Designing a minibinder against ISG15

The target is ISG15 ubiquitin like modifier, from ray-finned fish (Actinopterygii).

Target sequence: CGTKTLSDDSKPVSWYGLQSGSQVSLLITKPPPFQVSLTNLQGKKSTYDIKPDETVRNFKKRVQSREGVPVSQQRLIYEGTTLAEDEKTFSDYNVEALGTINLTGYLRGG

Starting binder sequence: SMYSGLSIEERIRVLDEMISELERNPERSAEMLNEISELFESAIEELRRRGDEELAQRVDDLMDIPMPNAMTLISILRRAKSILEEFLRKNQ

The structures and effects on binding described here are a computer model's predictions, presumably reasonable but never measured.

1. What does R11Q do to the starting design? Predicted binding is essentially unchanged. Position 11 lies in the binder's first helix, where neither arginine nor glutamine makes lasting contact with the target. Removing a positive charge away from the interface seems to matter little, and the starting design remains the running best.

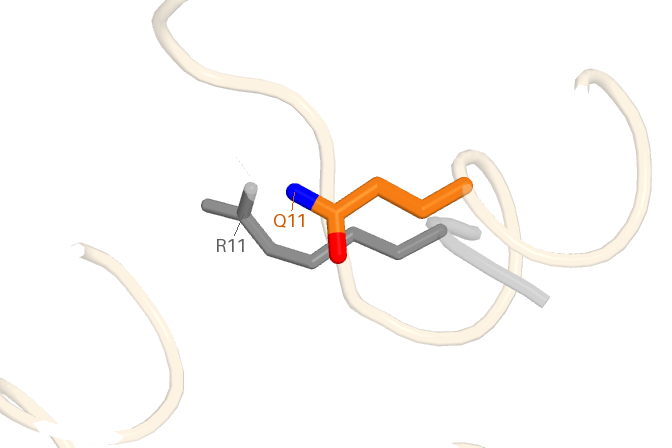
R11Q is shown with no target residue near enough to draw; in the close-ups, the old side chain is gray, the new one orange and target residues blue. Throughout, dashed lines are the polar contacts of just the one model drawn; only those that persist from model to model count as bonds in the text.

2. How does the N34A mutant compare with the running best? The predicted effect is neutral. In the binder's second helix, N34 only grazes the target's Q73, and alanine just brushes the target's P70 and Q73. The asparagine amide apparently contributes little, so trimming it costs little. The replacement is not kept.

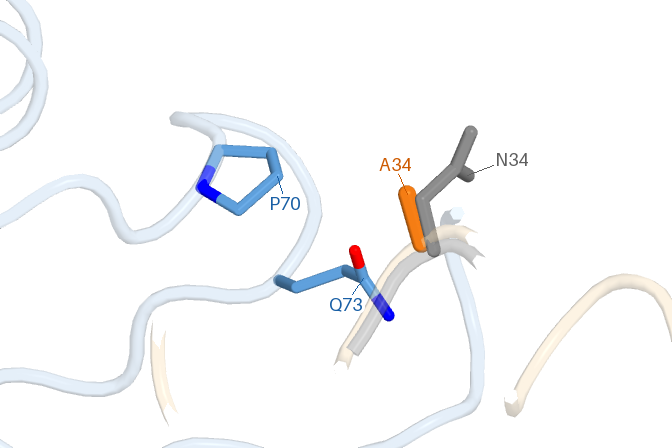
N34A is shown with the target's P70 and Q73.

3. What happens with P66L? Predicted binding is much weaker, and the model cannot place this mutant on the target with any certainty. P66 sits in a binder loop and has only a faint contact with the target's G105, too little to explain the result. Proline restricts the backbone, however, and may hold its neighbor M67 in position to form a backbone hydrogen bond with that glycine. Proline stays.

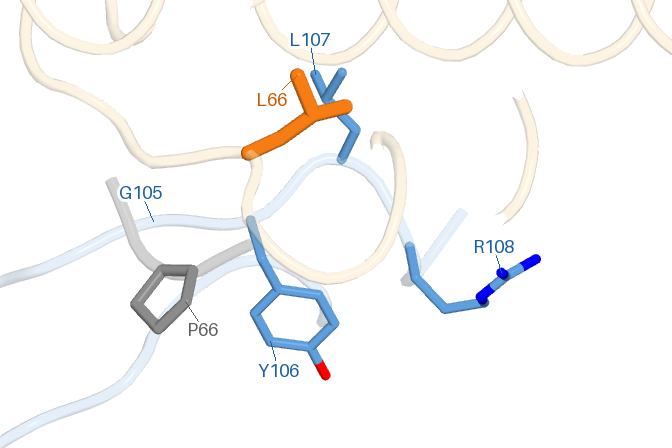
P66L, overlaid on the earlier design's pose, is shown with the target's G105, Y106, L107 and R108.

4. How does the binder fare with A30H? The predicted effect is strongly negative. A30, in the second helix, rests against the target's G68 and V69. Histidine keeps those contacts, reaches the target's E67 and hydrogen bonds to its backbone. The binder's N34 also gains contact with the target's P70 and a hydrogen bond to Q73, while the binder's S37 loses its bond to Q73. A plausible reading is that the ring is too large for a spot where the helix lies close to the target loop, and the new bonds do not compensate. Alanine is retained.

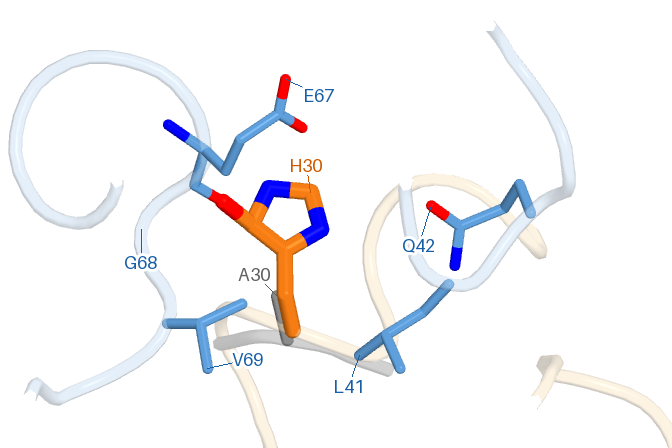
A30H is shown with the target's L41, Q42, E67, G68 and V69.

5. What follows from N69L? Predicted binding is weaker. The binder's N69, a loop residue, lightly touches the target's L41, and leucine merely skims L41, Q42 and G43. Elsewhere, the binder's E27 loses contact with the target's Q42, and its S37 no longer bonds to the target's Q73. Leucine finds no snug hydrophobic site, and the asparagine may have helped shape the loop. The running best is unchanged.

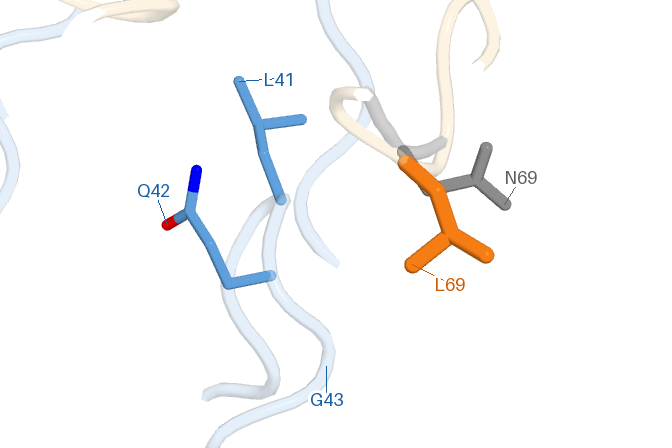
N69L is shown with the target's L41, Q42 and G43.

6. Does E27L change predicted binding? Yes, it becomes weaker. Glutamate and leucine both lie against the target's Q42 from the binder's second helix, so the contacts do not explain the difference. A hydrophobic side chain may simply be a poor neighbor for that polar amide. Glutamate stays.

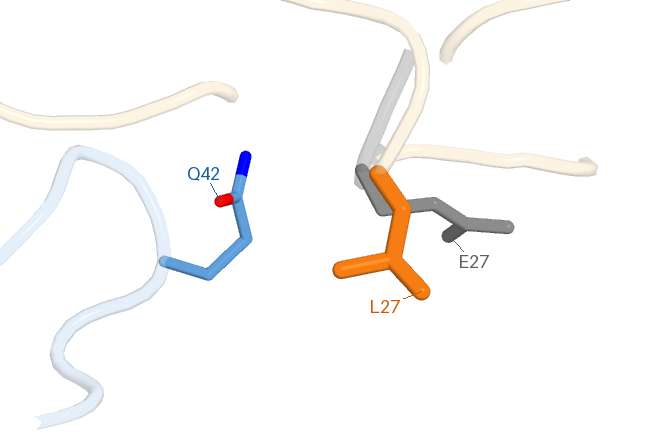
E27L is shown with the target's Q42.

7. What is the effect of M67L? The predicted effect is negative. The binder's M67, in a loop, forms a backbone-to-backbone hydrogen bond with the target's G105 and nestles against G105, Y106 and L107. Leucine preserves all of this, but the binder's E27 loses the target's Q42, and its S37 loses the bond to the target's Q73. Both side chains are hydrophobic, so the difference may lie in shape, with leucine's forked end fitting less comfortably than the flexible methionine. The mutant is set aside.

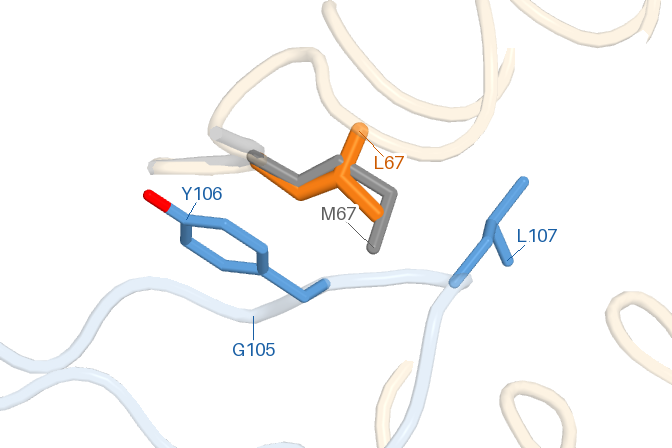
M67L is shown with the target's G105, Y106 and L107.

8. How does S29V compare with the running best? Predicted binding is stronger. S29, in the binder's second helix, hydrogen bonds to the target's Q42. Valine gives up that bond and settles against the target's L41 instead, while the binder's L73 comes into contact with the target's L107. Covering a leucine with a small nonpolar side chain is probably worth more than a hydrogen bond that water could also supply. S29V is carried forward, and this mutant becomes the running best.

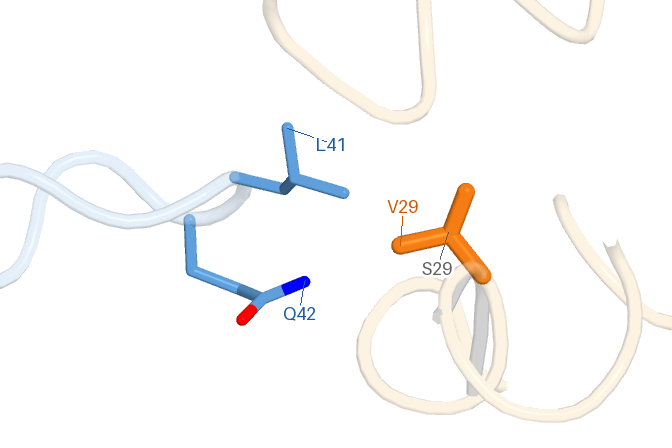
S29V is shown with the target's L41 and Q42.

9. What does V29D do to this design? Predicted binding is far weaker. Aspartate still touches the target's L41 and restores a hydrogen bond to Q42. The binder's D64 gains close contact with the target's R108, but the binder's S37 loses its bond to the target's Q73, and its L73 parts from the target's L107. A charge pressed against leucine probably sheds water at a cost the bond cannot repay. Serine and aspartate both bond to Q42 and both trail valine, which suggests that nonpolar contact matters more here. Valine is kept.

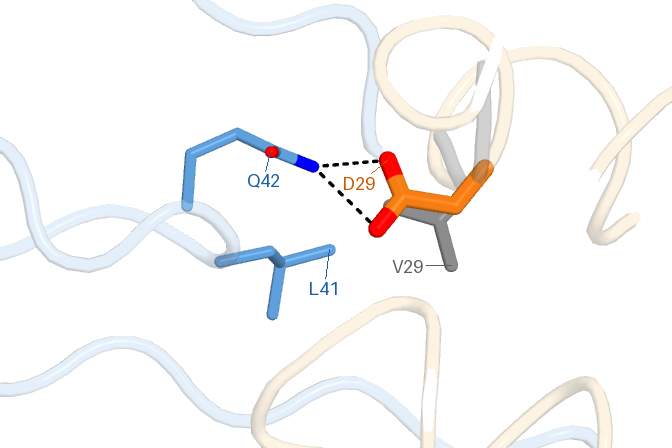
V29D is shown with the target's L41 and Q42.

10. What comes of L73Y? The predicted effect is large and negative. From the binder's fourth helix, L73 leans on the target's L107. Tyrosine reaches both L107 and L41, but the binder's M67 loses its close fit against the target's G105 and Y106. The bulky ring seems to win its extra contact by crowding the binder's loop, so leucine stays.

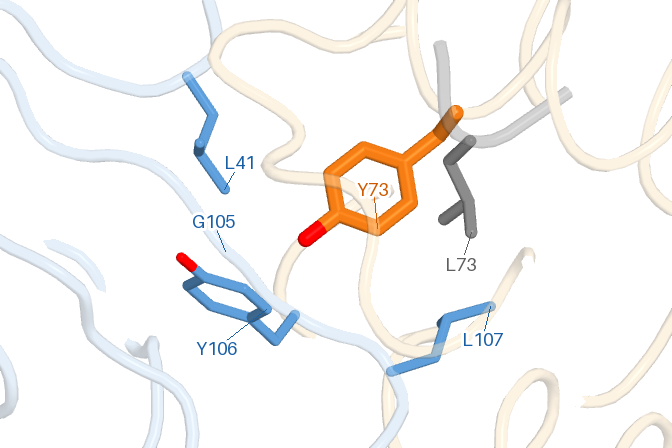
L73Y is shown with the target's L41, G105, Y106 and L107.

11. How does the P26T mutant fare? Predicted binding is much weaker, with no reliable placement of the binder on the target. P26, at the start of the binder's second helix, hydrogen bonds through its backbone to the target's Q42. Threonine has a backbone carbonyl too, so that contact alone does not account for the result. Proline often suits the first turn of a helix and may keep this part of the binder in shape. It is retained.

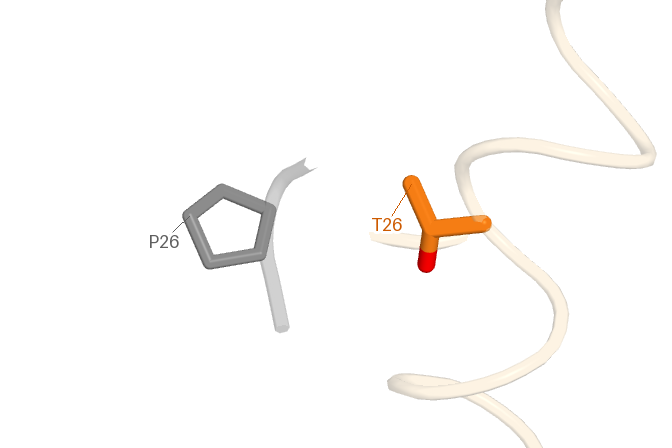
P26T is overlaid on the earlier design's pose, with no target residue near enough to draw.

12. What about E27N? Predicted binding stays about level. The binder's E27 lies against the target's Q42, whereas the shorter asparagine hardly reaches it. Neither the negative charge nor the close contact appears essential. Together with the earlier E27L, this suggests that the position mainly prefers a polar side chain. The running best keeps E27.

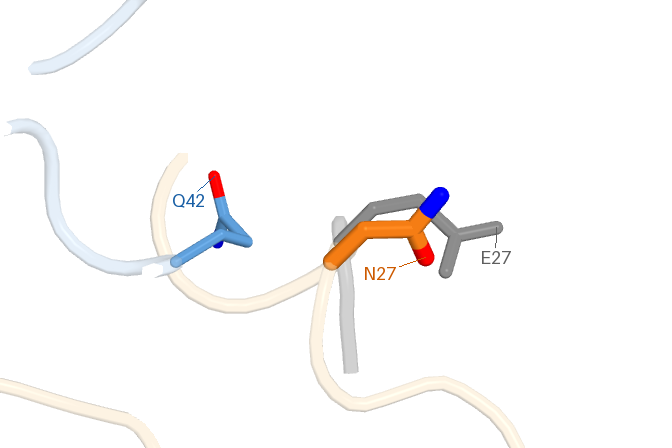
E27N is shown with the target's Q42.

13. What is the outcome of L33F? The predicted effect is sharply negative. L33, in the binder's second helix, sits against the target's V69. Phenylalanine keeps that contact and extends to the target's P70, Q73 and G105, and the binder's D64 draws closer to the target's R108. Touching more residues need not mean fitting better, and the rigid ring is probably too big for the space leucine fills. The replacement is dropped.

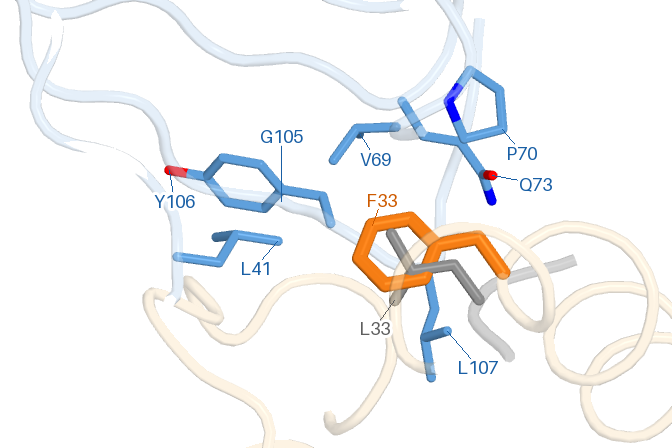
L33F is shown with the target's L41, V69, P70, Q73, G105, Y106 and L107.

14. Does N34Q make a difference? The predicted effect is negligible. In the running best, the binder's N34 brushes the target's Q73 and G110, and the longer glutamine only brushes Q73. As with alanine, the result points to a tolerant position on the rim of the interface. Asparagine remains.

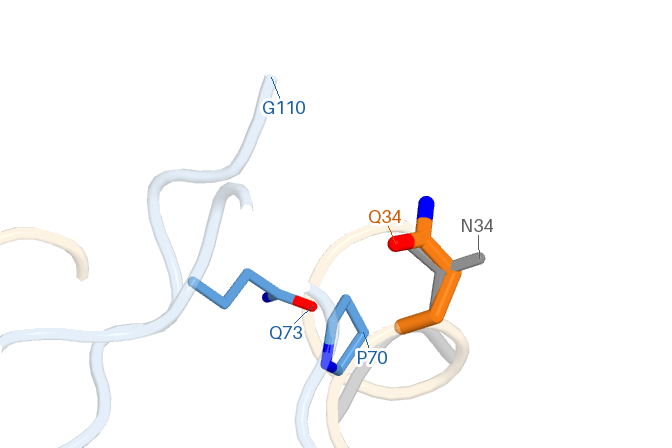
N34Q is shown with the target's P70, Q73 and G110.

15. What does L33Y do? Predicted binding is far weaker. The binder's L33 fits against the target's V69, but the model finds no dependable arrangement for the tyrosine mutant, so its contacts cannot be read. Both aromatic replacements fare badly here, which points to excess bulk, and a hydroxyl may be an added burden in nonpolar surroundings. Leucine stays.

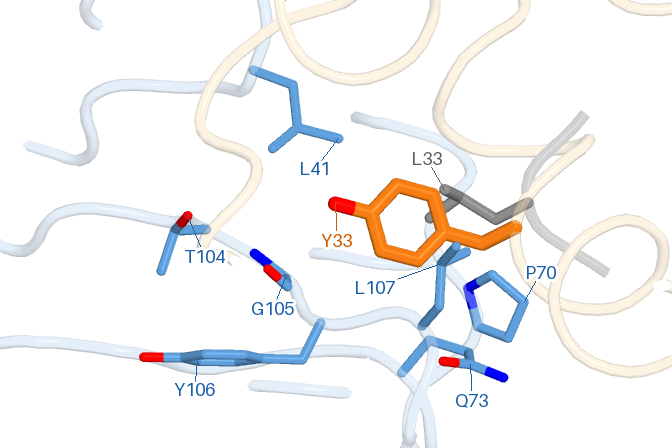
L33Y, modelled at the binder's position 33, is shown with the target's L41, P70, Q73, T104, G105, Y106 and L107.

16. How does M67I compare with the running best? The predicted effect is positive. In that design, the binder's M67 forms a backbone hydrogen bond with the target's G105 and lies against G105 and Y106. Isoleucine keeps these contacts and adds the target's L107, which the binder's S37 now also presses against. In exchange, the binder's P26 and S37 lose their hydrogen bonds to the target's Q42 and Q73, respectively, and the binder's L73 leaves L107. Leucine touched the same target residues in the starting design yet weakened predicted binding, so shape probably matters. Isoleucine branches next to the backbone, which may favor the extended form that pairs with the target's strand. M67I is carried forward.

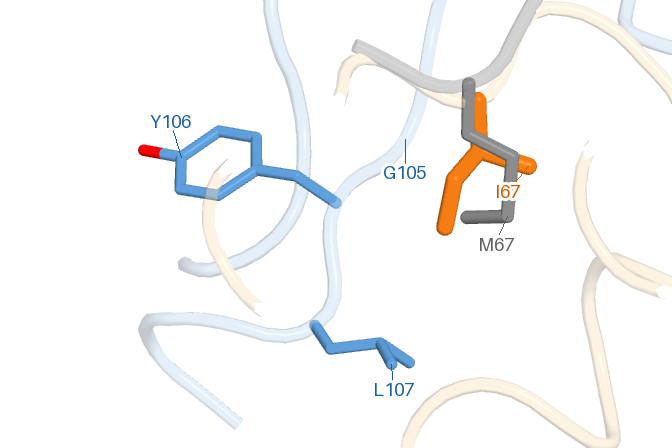
M67I is shown with the target's G105, Y106 and L107.

The best design overall is S29V+M67I, and its predicted binding is much stronger than that of the starting design. The model places it on the target with confidence.

Final binder sequence: SMYSGLSIEERIRVLDEMISELERNPERVAEMLNEISELFESAIEELRRRGDEELAQRVDDLMDIPIPNAMTLISILRRAKSILEEFLRKNQ

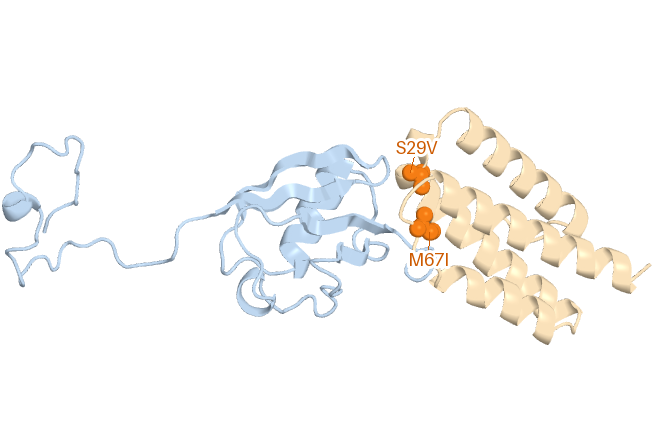
The whole final complex is shown with the target in pale blue, the binder in pale orange and the side chains changed by S29V+M67I as orange spheres.

The predictions favor a binder that grips the target's tail from G105 to R108. The binder's I67 pairs its backbone with G105, and its M63 does the same with L107 and R108. Hydrophobic side chains at binder positions 36, 40, 63 and 67 surround the target's L107, while the binder's S37 bonds to that leucine's backbone and the acidic D60 and D64 form salt bridges with the target's R108. Of these positions only 67 was varied, and there isoleucine is favored and leucine is not.

Along the binder's second helix, the predictions favor modest nonpolar side chains: V29 against the target's L41, A30 against G68 and V69, and L33 against V69. They also favor keeping the binder's P26, P66 and N69 and a polar residue at 27, while positions 11 and 34 tolerate the replacements tried. They argue against rings at binder positions 30, 33 and 73, a negative charge at 29, and giving up a close nonpolar fit for an extra hydrogen bond.